The binder covers a largely nonpolar patch on a predicted Jab1/MPN-domain metalloprotease from Acidilobus, where an exposed β-strand edge runs between two helices. The binder is a 64-residue miniprotein with two helices and a small sheet. All structures and binding outcomes here come from computation, and none has been measured.

Target sequence: MRSLVIGRGLAEHLRMLSMGRSEETGLCLGIGNRVLALEPAENVLRSPTEFMANPLDIVAGYAVAENLGVEVVALYHTHPGGLPVPSDKDAEGMRLWPLPWIIASRSGLRAWVLSNDAPEEIAIEIV

Starting binder sequence: MSEEELKRFIRRLNELFDELAEEKSDPDEFIEELYSAIRIIVETPDDTVLEIKVEDGKLKIYEL

This is the structural model for those sequences.
Amino acid sequence: MRSLVIGRGLAEHLRMLSMGRSEETGLCLGIGNRVLALEPAENVLRSPTEFMANPLDIVAGYAVAENLGVEVVALYHTHPGGLPVPSDKDAEGMRLWPLPWIIASRSGLRAWVLSNDAPEEIAIEIV
Amino acid sequence: MSEEELKRFIRRLNELFDELAEEKSDPDEFIEELYSAIRIIVETPDDTVLEIKVEDGKLKIYEL
């Protein structure tokens, strides 16, 4: 996948979430490379520097995607006070969940995929 | 998203809730937990966002 596409409304929402105190996370629902909706998942760690998604929220997100005829096309999380760049923990998470990841910070959104066992940035188009 | 895409999205979510409600002649704990976990954020054609979730067994839509 060479890029993701996300609307201005959802992109701004993710940036605003990154201004909170804890990392926020969830699923991006959509078709192909286009994000159409977000399904937030509780970060059970309530931490500014790491996250663990509540598995019930993940199950709910996949159930919603199936009923809507869409897919989980990416994961998102936020870095309060940080950069939109994956940490070592994020890279390990990407090995377990090898979808594109959108990381949001106050400065904006960047998107990443695992390539040769390391995060590689991909384009994210805000439309 | 387009207005037509948004309408289709809402209709499909209502169908999901109707299906879950029919399975709940005496709902188990997992189905109730799944209901309360559904929370979806979509954008409107005007680049605002809506939150769609379940409160008190009903689908509610909030502008964020």

At the start, the binder's first helix rests on target N67 and L68, and its second on target L56, V59 and A60. Its first strand follows the target's edge strand, with binder I41 hydrogen-bonded to target L38, backbone to backbone. Every replacement is made in the binder, on the running best, which is initially this design.

Trial 1 makes E3→K, P27→Y and E51→L, at positions in the first helix, a loop and the second strand that have no steady contact with the target. Given these replacements, the binder is predicted to bind about the same. The new side chains also stay off the target, which probably explains the tie, although binder R39 gains a salt bridge to target D57. The starting design remains the running best.

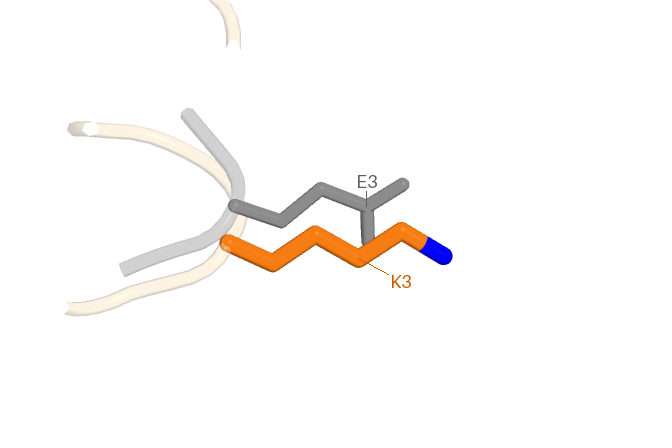
E3→K, with no target residue near enough to draw; close-ups show old side chains in gray, new ones in orange and target residues in blue. In every panel, a dashed line is a polar contact in that particular model; some don't hold up in repeat predictions, and the text doesn't count them.

Trial 2 combines F9→L, R12→F and V49→I. In the first helix, F9 touches target A37 and L68, while R12 lies against L68 and hydrogen-bonds to the N67 backbone. V49, in the second strand, touches target G9, L10 and H13. The predicted effect is weaker binding. L9 keeps only L68, F12 merely rests on N67, and I49 loses H13. A smaller side chain at 9 and the loss of a hydrogen-bond donor at 12 could both contribute. The variant is dropped.

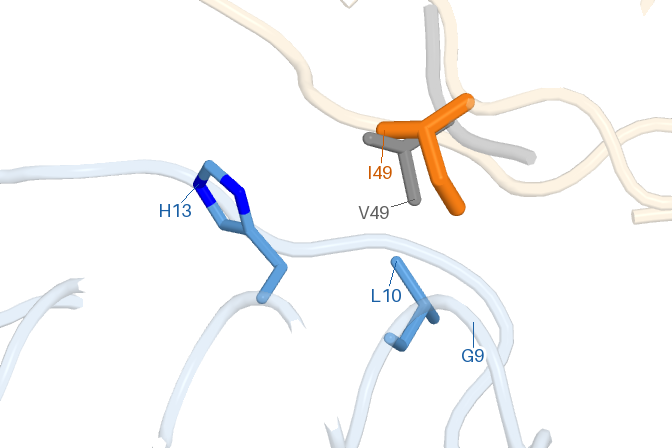
V49→I beside target G9, L10 and H13.

Trial 3 makes E5→K in the first helix and A37→G in the second. E5 grazes target R34, and binder A37 sits against target L56. With this pair, the binder likely ranks far below the running best. K5 has no steady contact, G37 only brushes target E39, P40 and D57, and the first helix loses contacts with target L36, A37 and L68. Glycine may loosen the second helix, and lysine may be repelled by R34. Neither is kept.

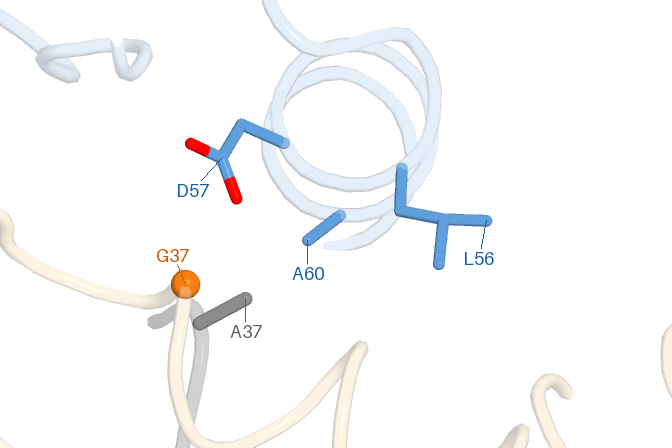
A37→G near target L56, D57 and A60.

Trial 4 brings L16→H in the first helix, with R39→Y and V42→L in the first strand. L16 touches target N67, R39 touches P40, and V42 lightly meets L10, L36 and A37. Once these are in place, the binder is predicted to bind much more loosely. It has no reliable modelled position on the target, so new contacts cannot be read. Larger leucine might crowd the strand pairing, but any of the three could be responsible, and all are discarded.

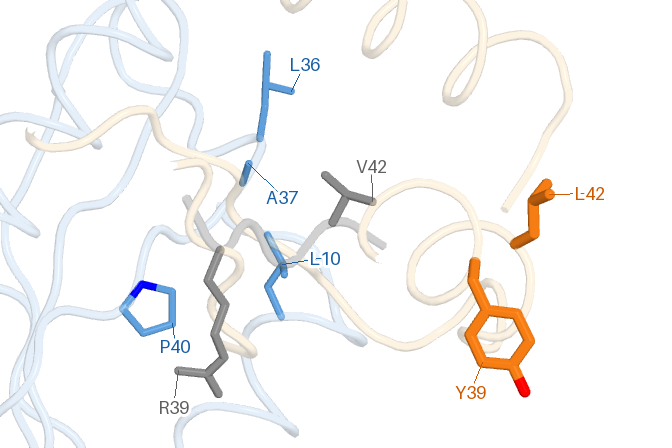
R39→Y and V42→L laid onto the earlier design's pose, near target L10, L36, A37 and P40.

Trial 5 pairs N14→K with I38→F. N14, in the first helix, has no steady target contact, and I38, in the loop before the first strand, touches target V64. Given this pair, the binder is predicted to bind better. K14 stays off the target and F38 still touches V64, but the second helix makes different contacts. Binder E29 now meets target L56 and F30 meets V59 and A60, while binder L34, A37 and I40 give up contacts. The larger ring may reseat the helix, though its effect is not separated from that of K14. This becomes the running best.

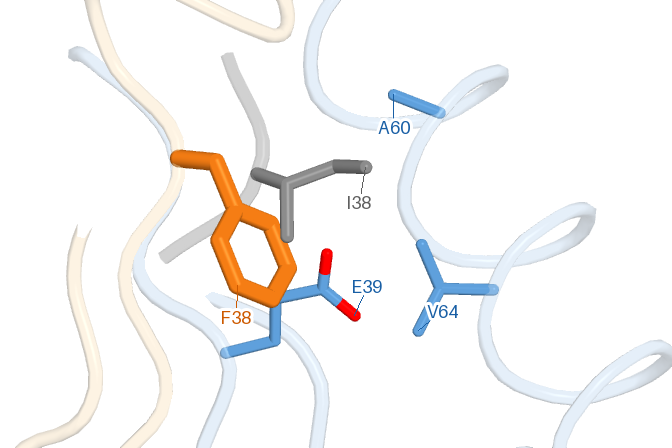
I38→F with target E39, A60 and V64.

Trial 6 makes L13→A and A21→V, both in the first helix. L13 lies against target L68, and A21 has no steady contact. The computed effect is much weaker binding. A13 scarcely reaches L68 and V21 stays off the target. Binder E43 also loses its backbone bond to target L36, and D47 its salt bridge to target R8. Alanine may leave a gap beside L68, or valine, a poorer helix former, may disturb the fold. The running best stands.

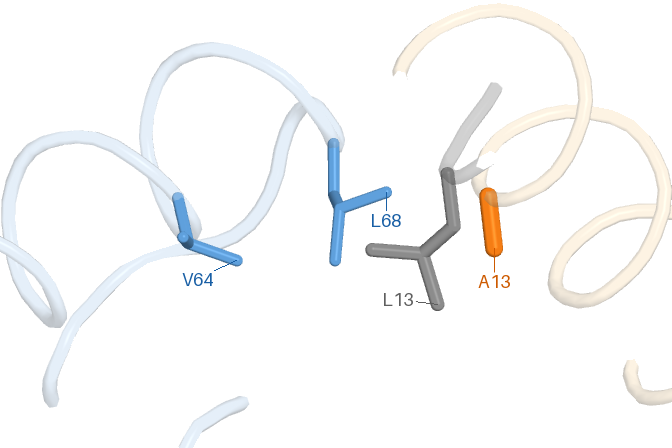
L13→A next to target V64 and L68.

Trial 7 combines F9→L and L16→K. F9 touches target L68, and L16 touches V64 and N67. With these replacements, the binder likely ranks below the running best. L9 still meets L68, but K16 keeps only N67, and the second helix loses contacts with target L56 and A60. A charged side chain is plausibly a poor partner for nonpolar V64, although L9 has also appeared in an earlier losing variant. Both are dropped.

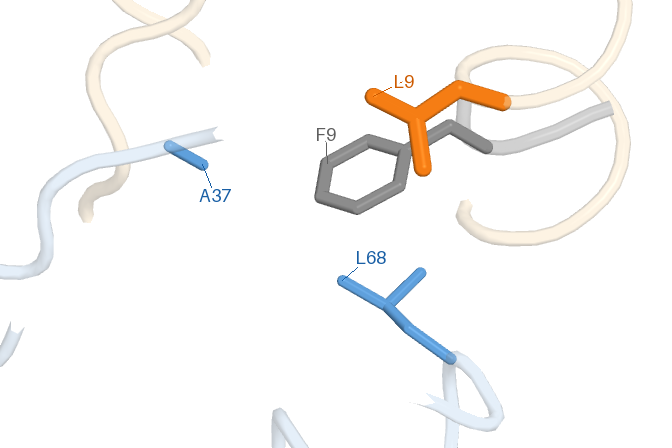
F9→L near target A37 and L68.

Trial 8 makes F9→W, I41→L and T48→Q. F9 rests on target L68, I41 touches L10, H13 and L38 while pairing with the L38 backbone, and T48, in the second strand, grazes G9. Carrying all three, the binder is expected to bind far more loosely. No trustworthy complex emerges. Leucine favors strands less than isoleucine does, and tryptophan may be too bulky, but these are guesses. Nothing carries forward.

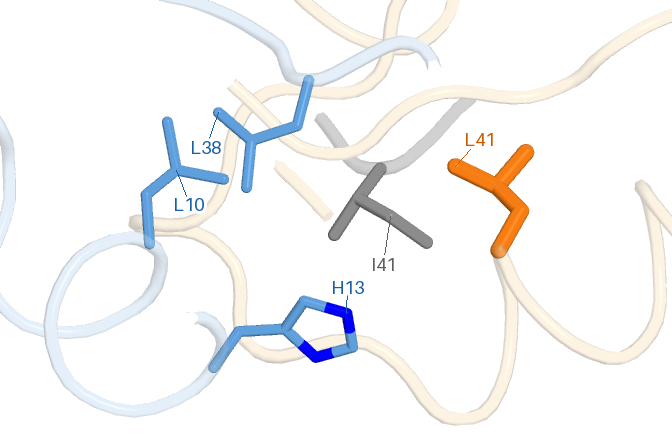
I41→L laid onto the earlier design's pose, with target L10, H13 and L38.

Trial 9 changes the first strand with I40→V and V42→R. I40 touches target A37, and V42 lightly meets L10, L36 and A37. Given these replacements, the binder is predicted to bind much worse. Its placement is too uncertain to show contacts. A long, charged arginine may not fit this nonpolar spot, echoing the trial with leucine at 42, though neither was tested alone. The variant is set aside.

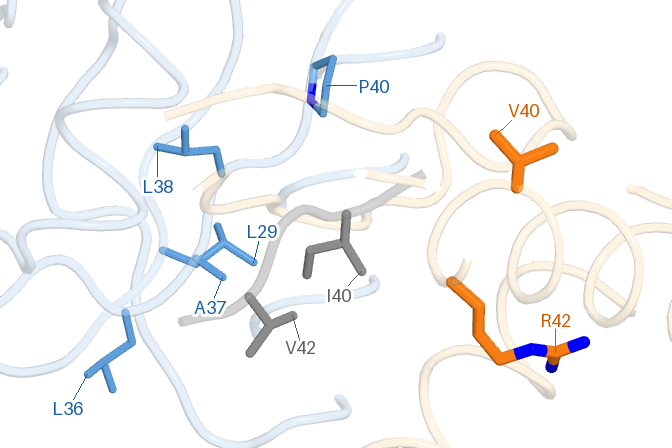
V42→R and I40→V laid onto the earlier design's pose, near target L29, L36, A37, L38 and P40.

Trial 10 makes K24→R and A37→K. K24, in the first helix, has no steady contact, and binder A37 just brushes target D57. The expected effect is that binding gets neither stronger nor weaker. R24 stays off the target, while K37 forms salt bridges with target E42 and D57. However, binder R12 loses its hydrogen bond to target N67, E29 leaves L56, and D47 loses its bridge to R8. Gains and losses may cancel, and the running best is unchanged.

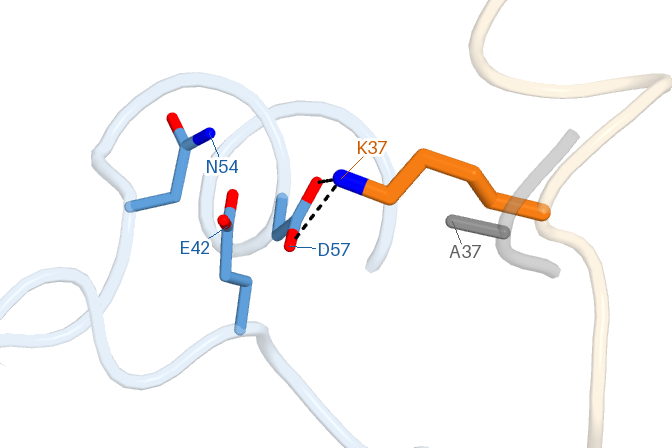
A37→K with target E42, N54 and D57.

Trial 11 pairs L16→Y with E19→R in the first helix. L16 touches target V64 and N67, and E19 has no steady contact. With this pair, the binder likely ranks alongside the running best. Y16 covers the same residues as leucine, and R19 hydrogen-bonds to N67 as binder R12 loses its bond to that residue's backbone. This looks like an even trade, and the pair is not adopted.

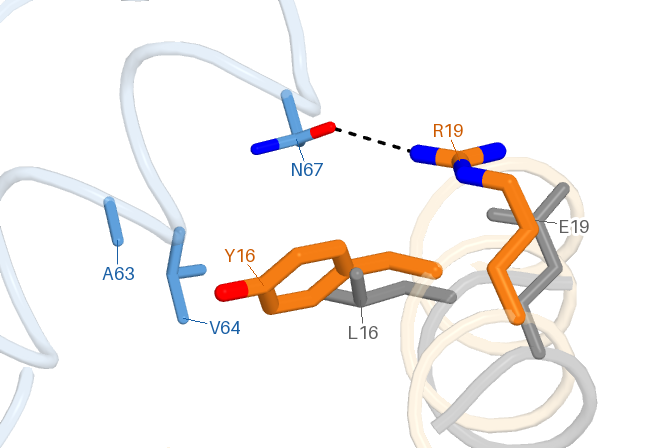
L16→Y and E19→R facing target A63, V64 and N67.

Trial 12 makes L34→F in the second helix and F38→I, restoring the original loop residue. L34 grazes target A60 and V64, and F38 touches V64. Once both are made, the binder is predicted to bind more loosely. F34 meets target A60 and A63 and I38 keeps V64, but binder E29 and F30 lose the contacts that arrived in trial 5. That fits a role for F38 in seating the helix, although F34 could also displace it. The running best keeps L34 and F38.

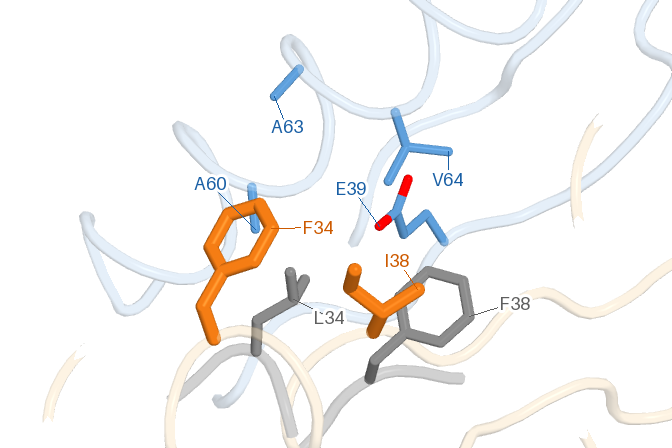
L34→F and F38→I near target E39, A60, A63 and V64.

Trial 13 combines L13→A, L16→Y and E19→R. L13 touches target L68, L16 touches V64 and N67, and E19 has no steady contact. Given all three, the binder is expected to bind better. A13 touches L68, Y16 now reaches L68 as well as V64 and N67, and R19 hydrogen-bonds to N67. Binder F9 gains target V70, while F38 leaves V64. Only A13 separates this variant from trial 11, so alanine appears to help here, despite its part in trial 6. It may make room for tyrosine, which in turn fills a gap that leucine at 16 would leave open. This is the new running best.

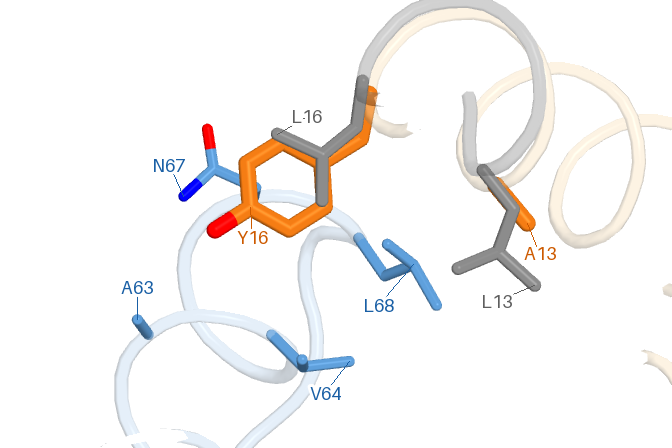
L16→Y and L13→A against target A63, V64, N67 and L68.

Trial 14 makes D47→G in the second strand and K58→E in the third. D47 lies against target R8, and K58 has no steady contact. The predicted effect is weaker binding. G47 only grazes target G9 and E58 stays off the target, while binder E43 loses its salt bridge to R34 and its hold on L36. Glycine removes an acid beside an arginine and may make the sheet more flexible. Neither replacement is kept.

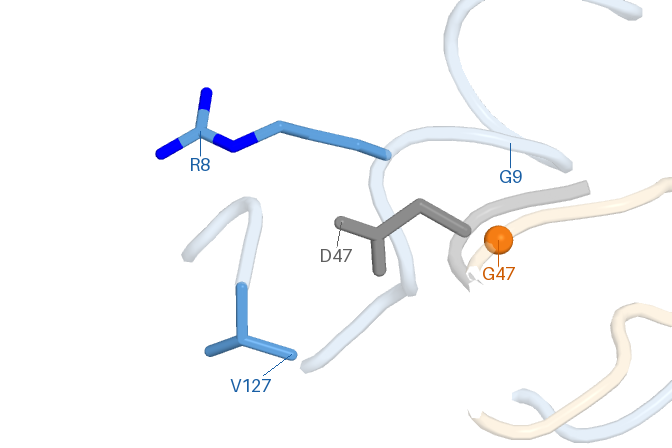
D47→G near target R8, G9 and V127.

Trial 15 makes F9→H, E33→D and E43→Q. F9 touches target L68 and V70, and E33, in the second helix, touches L56 near the like-charged D57. E43, in the first strand, touches target L10 and L36, pairs with the L36 backbone and forms a salt bridge with R34. With these replacements, the binder likely ranks far below the running best. No dependable binding position is found. Glutamine cannot form the salt bridge and histidine is more polar than phenylalanine, so either may matter, as may the shorter aspartate. All are dropped.

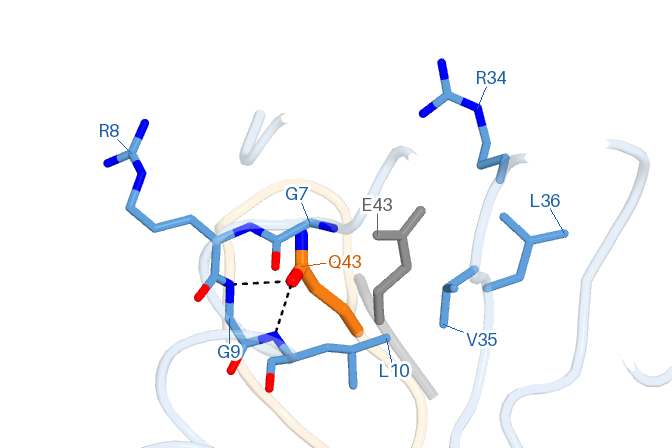
E43→Q with target G7, R8, G9, L10, R34, V35 and L36.

Trial 16 makes I31→M and A37→K in the second helix, where neither old residue has a steady target contact. With both present, the binder is expected to bind more loosely. M31 stays off the target, K37 again bridges to target E42 and D57, and binder E33 leaves L56. Exposed salt bridges may add little, and methionine may alter the binder's own packing, but the contacts do not settle the cause. The pair is not kept.

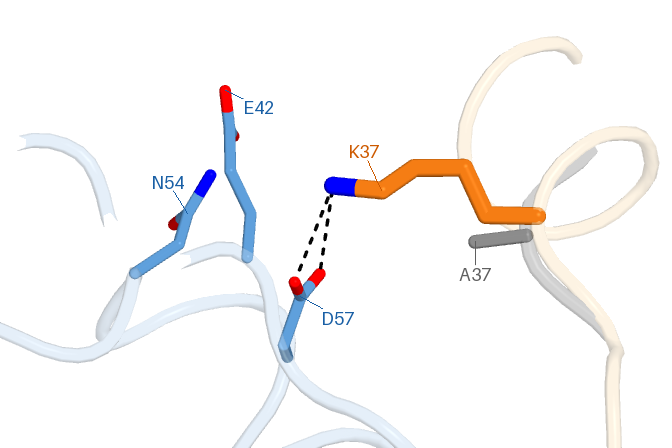
A37→K beside target E42, N54 and D57.

The best design overall comes from trial 13 and carries L13→A, N14→K, L16→Y, E19→R and I38→F. It is predicted to bind far better than the starting design, with a confidently modelled interface.

Final binder sequence: MSEEELKRFIRRAKEYFDRLAEEKSDPDEFIEELYSAFRIIVETPDDTVLEIKVEDGKLKIYEL

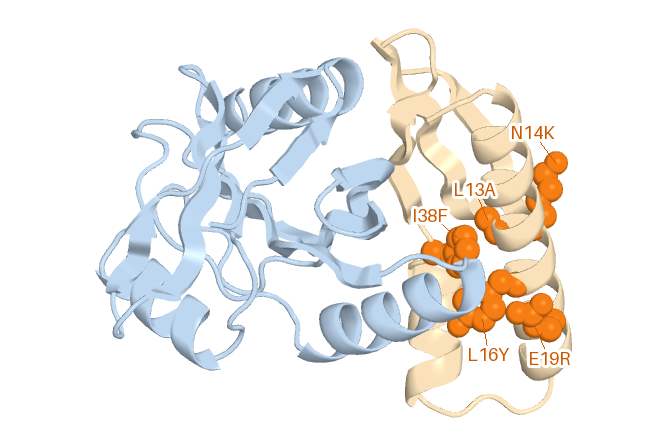
The whole final complex, with the target in pale blue, the binder in pale orange and side chains that differ from the start as orange spheres.

The predictions favor a binder that pairs with the target's edge strand and covers the nonpolar helix face beside it, though most individual preferences are inferred from grouped replacements. Along the strand, they favor isoleucine at binder 41 and compact valine at 42, with 41 and 43 bonding to the backbone of target L38 and L36. Acidic E43 and D47 suit target R34 and R8, and V49 covers target G9 and L10.

Around target V64, N67, L68 and V70, the favored arrangement is phenylalanine at binder 9, small alanine at 13 together with tyrosine at 16, and hydrogen-bonding arginines at 12 and 19. On target L56, V59 and A60, it is the second helix's E29, F30, E33 and L34, perhaps positioned by F38.

The predictions argue against larger or charged side chains at binder 42, lysine or histidine at 16, glycine at 37 or 47, and giving up F9 or the charge at 43. They also discourage shrinking 13 while 16 remains leucine. Neither variant with added salt bridges from lysine at 37 is predicted to improve binding.